User: A leucine on a helix of RecO, a DNA repair protein from Chloroflexota, nestles against the last helix of this minibinder.

The target sequence is: MKTFRSFRVEAVVLNHRDFGEADRLLTLYTRQRGKVRAIAKGVRKITSRRAGHLEPFTQVALQLAQGRDLFIITQAETIEPYLPLRDDLVRMGHAAYVVELVDRFTHEDEEAGAATLFHLLTATLSRLASRADPWPALRYFEIRLLDGVGFRPRLFECVRCEEPVRPEDQFFSFGEGGVVCARCGRGDPALQAASMEALKYLRHFQRSEYADAARARPTAGVRAEVERLIQGYLTYLLERTLNAPGFLRKIRGSLSGEEGEDVTGGSVTPP

The starting binder is: MSQQELYQMFEGVQLFAENMMSDDDPDSQKAGKEFMEISKYHLEKKKNDEEVDEEKLEKDWKEVEEIYKKYKEKKRKKK

Folding the sequences together gives this model.
């Protein structure tokens, strides 16, 4: 009766929350279909065993059935638990950051590029579970995530004059999504200063395979600068993406339909 | 860890804290609440561009690490 609506996915658990009295609602990033949400029924009755298999950062094989509004998990097998992530709070923090970024930058109705982003996600979790320095794993993930979700930074030509950039200190524009050359950026207080060395590492991470990128040994100062530029751009995009009218209206229309009407926002939303 | 790394860590801990608070295990709920309280304090100050107390930031991260260590020790003994 329901067999034609059942299918198998490989997924990473991004998060979960309680759903009803005995169930959990999982947010999953799947190789086949991108981000989906699914109910794990009765999981709280067998919590000690099943909770371990459906925790965040776990790679799982799932059988999903189409429910009325959500998928339902009918079978689950752990493919990779990434156990070392859980023995070290720093590794757990890195993994949580990575899965949060995947969740924030993806939408449930987008299957294009799912396999590529899934591979980036699982490779990154494996790198974070290893003994290697997490810094290149995190920076590579961030740059390649931006590429995969359509916000690839423009790093080789000025976004304003379109001329190839020179090997010198320049600027980065969050709003324009790329580098601004020294001439075009002169005197613009909205731009981020970007050293030649930081831009060199950003370009390297953008164009190289991980093995080559991971050999980079920037100084602590350059590391901090690269982090500030990438995180600033990510933050800018997250604020802009969340404020997109269609997305906000879809979420708010279901729960508090009056916010889309109130231009001033003095009603149910706090200041 | 750098200041930026610590904030990144607290952002990640906040997600983990939410999941722990949703768990039926009272020890998980308690640890999750402590993680949420500490991370929220620092992330709110960063969001508001408030002056950073680096000593407190580092101290509170060490506290979160210690809470997690004790939490894991309790879970191992229950097995």
């Amino acid at each position: 009766m329901k067999t034609f609506r059942s299918f198998r996915v490989e997924a990473v658990v991004l998060n979960h929350r309680d759903f009803g009295e005995a169930d959990r609602l999982l947010t999953l990033y799947t190789r086949q279909r991108g981000k989906v949400r699914a109910i794990a029924k009765g999981v709280r009755k067998i919590t000690s065993r099943r909770a371990g298999h459906l925790e965040p950062f776990t790679q799982v094989a799932l059988q999903l059935a189409q429910g009325r509004d959500l998928f339902i998990i009918t079978q689950a097998e752990t493919i990779e638990p990434y156990l070392p992530l859980r023995d070290d709070l720093v590794r757990m923090g890195h993994a949580a950051y990575v899965v949060e970024l995947v969740d924030r930058f993806t939408h449930e109705d987008e299957e294009a590029g799912a396999a590529t982003l899934f591979h980036l996600l699982t490779a990154t979790l494996s790198r974070l579970a290893s003994r290697a320095d997490p810094w290149p794993a995190l920076r590579y993930f961030e740059i390649r995530l931006l590429d995969g979700v359509g916000f690839r930074p423009r790093l080789f030509e000025c976004v304003r004059c379109e001329e190839p950039v020179r090997p010198e200190d320049q600027f980065f524009s969050f709003g324009e999504g790329g580098v601004v050359c020294a001439r075009c950026g002169r005197g613009d207080p909205a731009l981020q200063a970007a050293s030649m060395e930081a831009l060199k590492y950003l370009r390297h991470f953008q164009r190289s395979e991980y093995a080559d990128a991971a050999r980079a040994r920037p100084t602590a100062g350059v590391r901090a600068e690269v982090e500030r530029l990438i995180q600033g751009y990510l933050t800018y995009l997250l604020e802009r993406t969340l404020n997109a009218p269609g997305f906000l209206r879809k979420i708010r229309g279901s729960l508090s339909g009056e916010e889309g009407e109130d231009v001033t926002g003095g009603s149910v939303t706090p200041p | 860890m750098s200041q930026q790394e610590l904030y990144q860590m607290f952002e990640g801990v906040q997600l983990f804290a939410e999941n722990m608070m949703s768990d039926d295990d009272p020890d998980s709920q308690k640890a999750g609440k402590e993680f949420m309280e500490i991370s929220k304090y620092h992330l709110e100050k960063k969001k508001n561009d408030e002056e950073v107390d680096e000593e407190k930031l580092e101290k509170d991260w060490k506290e979160v690490e210690e809470i997690y260590k004790k939490y894991k020790e309790k879970k191992r003994k229950k097995k």

How should I read what follows?

Expert: Every structure and every effect on binding comes from computation, not experiment. Edits are to the binder, and each variant is compared with the reference, the best design so far.

User: Gly12, in the binder's first helix, grazes the target's Gly93, Ala96 and Tyr97. Tyr68, in its third, hydrogen-bonds to the target's Arg86 backbone and rests on Leu89 and Met92. Is G12Y/Y68S predicted to bind worse?

Expert: Yes, far worse, and no reliable pose emerges. A ring may not fit where glycine lies so close to the target, and serine probably gives up Tyr68's packing. Either edit could be responsible.

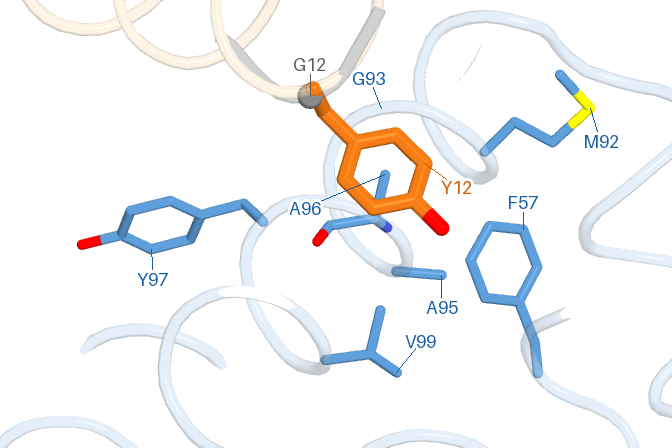
G12Y, laid onto the earlier pose near target Gly93, Ala96 and Tyr97, with the old side chain gray, the new one orange and the target's residues blue. These views use one predicted model apiece and draw its polar contacts as dashes; a bond that most other predictions lack is treated as absent in the text.

User: The binder's Asn19 leans on His16, in a target strand. Would dropping N19H from the panel mean missing a better binder?

Expert: Yes, it is predicted to bind better and becomes the reference. His19 hydrogen-bonds to the target's His16 and packs on it, Glu55 and Pro56, so the larger side chain seems to cover more surface. The binder's Ser22 also gains a hydrogen bond to target Arg24.

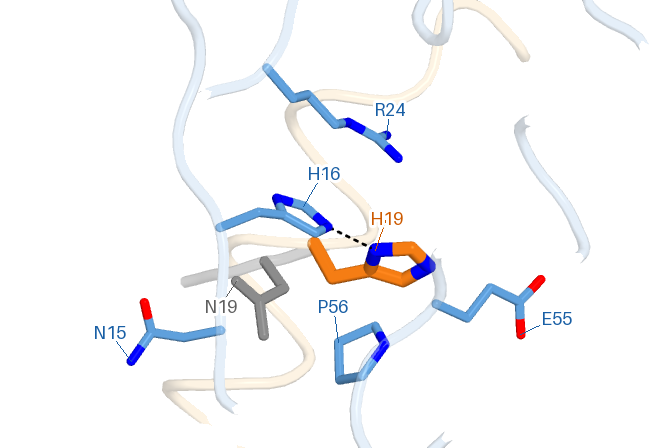
N19H beside target His16, Glu55 and Pro56.

User: S22Q replaces that serine bonded to Arg24, late in the first helix. In which direction does it push predicted binding?

Expert: Downward. Gln22 lies against the target's Asp18 instead, and the binder's Leu15 loses target Phe57. The longer side chain may sit less well against this strand.

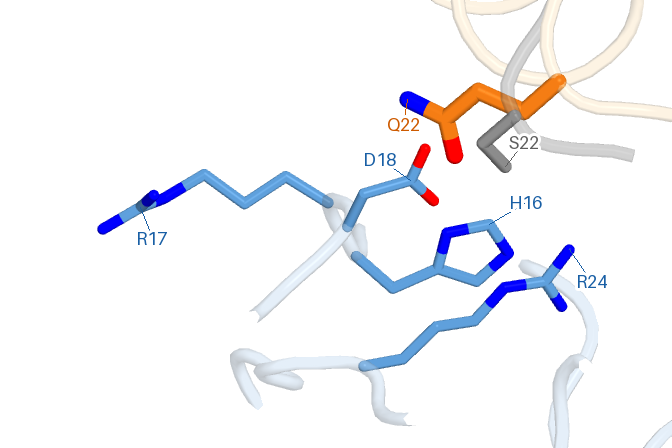
S22Q near target Asp18 and Arg24.

User: The binder's Leu15 touches the target's Asn15, Phe57 and Ala96, and its loop residue Asp24 touches target Ile46. Is modelled binding enhanced by L15Y/D24N?

Expert: Yes, and this is the new reference. Tyr15 keeps those partners, adds the target's Pro56 and Glu100, and hydrogen-bonds to its Leu14 backbone. Asn24 bonds to the target's Arg44 backbone, though Ser22 loses its bond. Tyrosine plausibly suits a patch that is part greasy and part polar, but the edits share the credit.

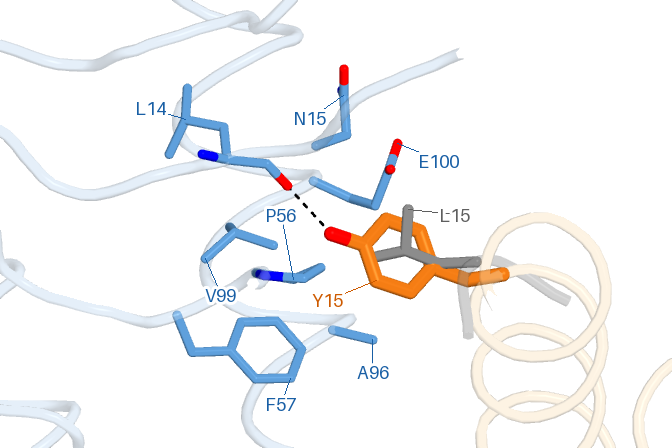
L15Y among target Leu14, Asn15, Pro56, Phe57 and Glu100.

User: Next along the first helix, Phe16 sits against the target's Phe57, Met92 and Ala96. Is F16L expected to bind worse?

Expert: Yes. Leu16 touches the same residues, but the binder's Tyr15 slips off target Pro56 and Phe57. A flat aromatic ring probably fills this hydrophobic spot better than a branched chain.

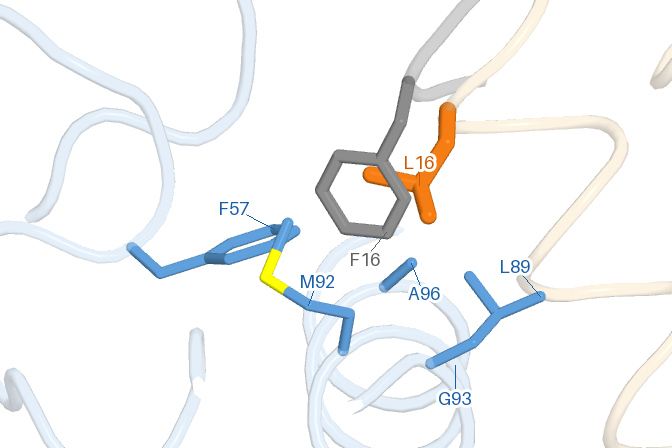
F16L facing target Phe57, Met92 and Ala96.

User: M9L/F16Y changes that phenylalanine along with the binder's Met9, which covers the target's Val90, Gly93 and His94. Would skipping it mean missing a better binder?

Expert: Yes, predicted binding improves, making it the reference. Leu9 keeps methionine's partners, and Tyr16 lies on the target's Pro56, Phe57 and Met92. Tyr15 trades several contacts for packing on target Val99 and a hydrogen bond to Asp103. That rearrangement may help, though neither edit is tested alone.

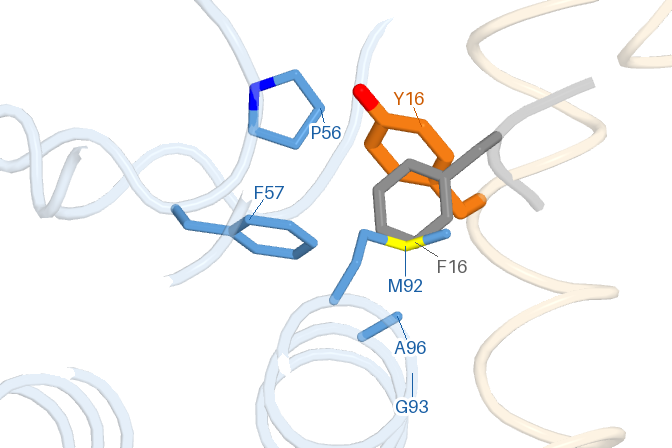
F16Y with target Pro56, Phe57 and Met92.

User: Glu11, in the first helix, is close to the target's similarly charged Glu100. Which way does E11Q move predicted binding?

Expert: It stays about where it is, so the reference stands. Gln11 removes the like-charge pairing and rests on target Tyr97, which suggests the repulsion costs little.

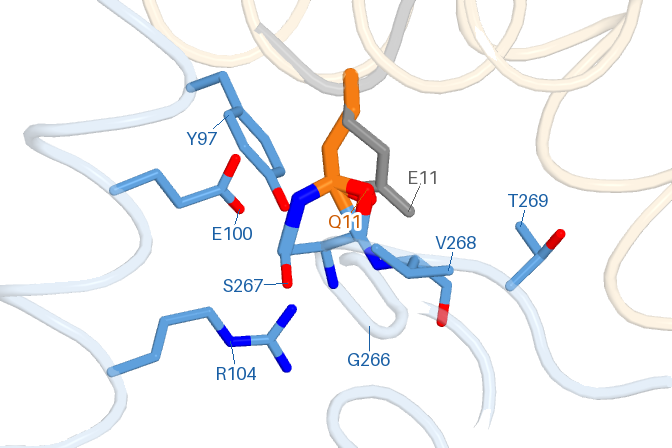
E11Q near target Tyr97 and Glu100.

User: The binder's Met1 only brushes target Val90, while Tyr15 contacts the target's Asn15, Val99, Glu100 and Asp103. Does M1R/Y15L enhance modelled binding?

Expert: No, it diminishes it. Arg1 still only brushes Val90, and Leu15 reaches just the target's Ala96. Losing tyrosine's reach and hydroxyl is the likelier cause, although both edits come together.

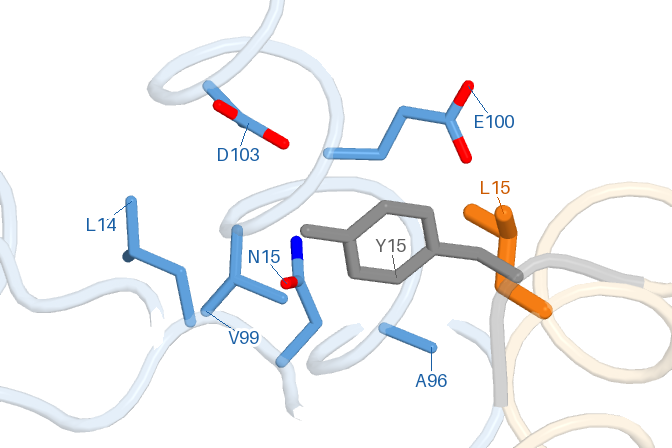
Y15L near target Ala96, Val99, Glu100 and Asp103.

User: Now take E11Q/H19M/M21L/D23M. The binder's Glu11 is still near target Glu100, and His19 bonds to the target's His16 and Glu55 while touching Pro56. Met21 has no lasting contact, and the loop's Asp23 forms a salt bridge with target Arg24. Is this variant predicted to bind worse?

Expert: No, better, and it becomes the reference. Gln11 packs on the target's Tyr97 and now hydrogen-bonds to Glu100. Met19 rests on target His16 and Pro56, Met23 on Asp18, and Leu21 makes no steady contact. The binder's Asn24 switches to a backbone bond with target Asp18. Packing may make up for the lost polar pairs, but no single edit can claim the gain, and E11Q alone changes little.

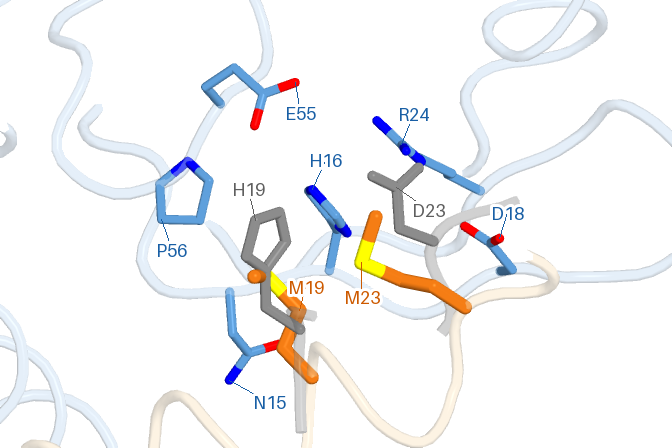
H19M and D23M beside target His16, Asp18, Arg24 and Pro56.

User: In the binder's third helix, Trp61 covers the target's Leu89 and Val90, and Val64 also meets Leu89. If I leave out W61V/V64K, do I miss a better binder?

Expert: No, predicted binding falls sharply. Val61 hardly reaches Leu89, while Lys64 still packs on it. Removing the broad ring and placing a charge beside a greasy patch could both hurt.

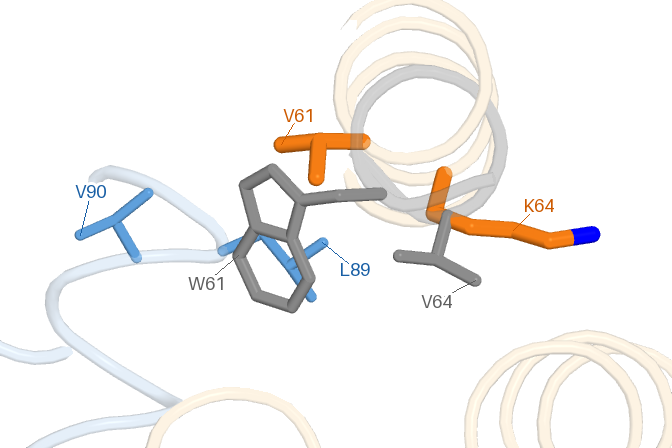
W61V and V64K opposite target Leu89 and Val90.

User: Near the binder's N-terminus, Gln4 touches the target's Glu227, and Glu5 brings a like charge close to it. Where does Q4H/E5H send predicted binding?

Expert: Nowhere much, and the reference stays. His4 packs on the target's Arg228 and makes a backbone hydrogen bond to Gln231, while His5 bonds to target His94. Contacts at this probably solvent-exposed edge seem to add little.

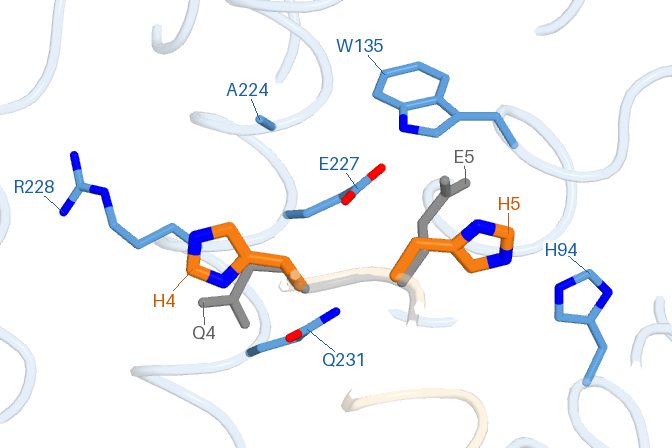
Q4H and E5H near target His94, Glu227, Arg228 and Gln231.

User: The binder's Tyr16 lies on the target's Pro56, Phe57 and Met92. Is computed binding enhanced by Y16M?

Expert: No, it is greatly diminished, and the binder takes a different pose. Met16 meets the target's Leu89, Met92, Gly93 and Phe247. Together with F16L, this suggests that a ring here helps seat the helix in a way aliphatic chains do not.

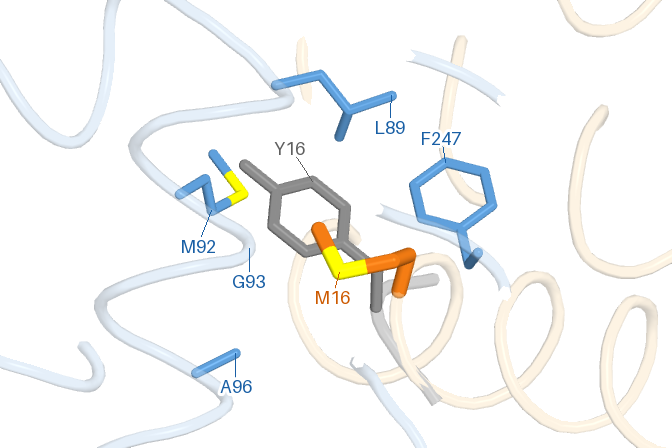
Y16M, with the old binder laid onto the new pose, near target Leu89, Met92, Gly93 and Phe247.

User: Val13 touches the target's Leu89 from the first helix. Is V13L expected to bind worse?

Expert: No, about equally, so it is not carried forward. Leu13 meets the same leucine, and either hydrophobic side chain appears to suffice.

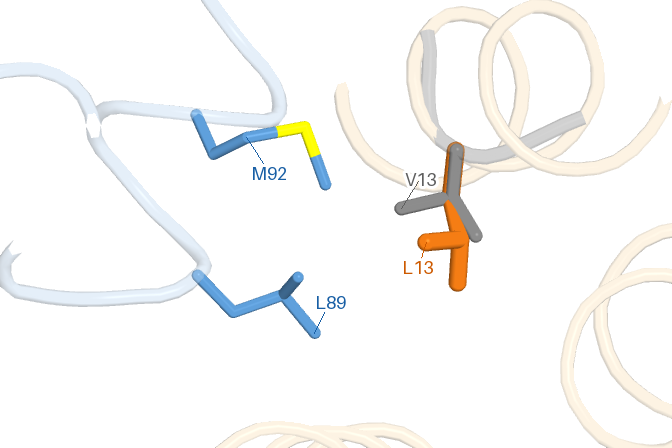
V13L beside target Leu89 and Met92.

User: The binder's Glu5 remains near target Glu227, and Lys46, in its second helix, has no regular partner. Would setting E5Q/K46R aside cost me a better binder?

Expert: No, predicted binding is about the same, and the reference holds. Gln5 just skims the target's Trp135 and Glu227, and Arg46 hydrogen-bonds to its Gln231. Again, relieving this charge pairing brings no evident gain.

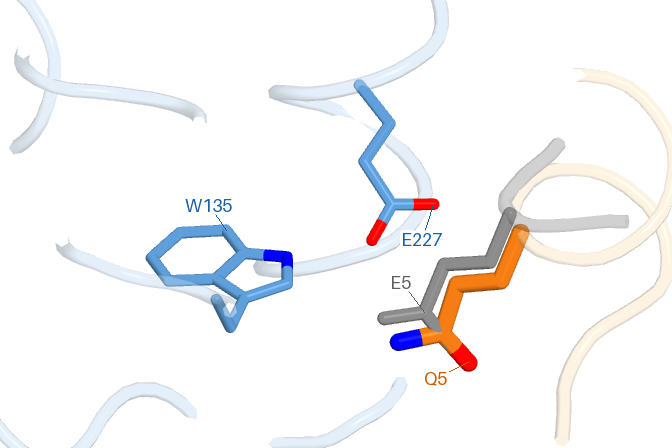
E5Q near target Trp135 and Glu227.

User: Which design comes out best, and what does this target want?

Expert: The best carries M9L/E11Q/L15Y/F16Y/N19M/M21L/D23M/D24N. It has a confidently modelled interface and is predicted to bind far better than the start.

Its sequence is: MSQQELYQLFQGVQYYAEMMLSMNDPDSQKAGKEFMEISKYHLEKKKNDEEVDEEKLEKDWKEVEEIYKKYKEKKRKKK

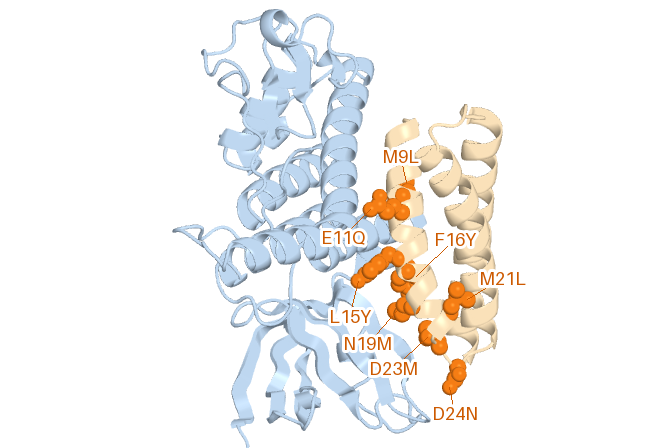
The final complex, with the target pale blue, the binder pale orange and side chains that differ from the start as orange spheres.

The predictions favor an aromatic ring at binder position 16, against the target's Phe57 and Met92, and tyrosine at 15, reaching Val99, Glu100 and Asp103. They also favor hydrophobic cover for the target's Leu89 and Val90, supplied by binder Leu9, Val13, Trp61, Val64 and Tyr68. Histidine or methionine at 19 suits target His16 and Pro56, and serine fares better than glutamine at 22.

Avoid leucine or methionine at 16. On the evidence of paired edits, also avoid leucine at 15, bulk at 12 with a small residue at 68, and shrinking Trp61 while charging 64. Merely neutralizing the binder's Glu5 or Glu11 offers little predicted benefit.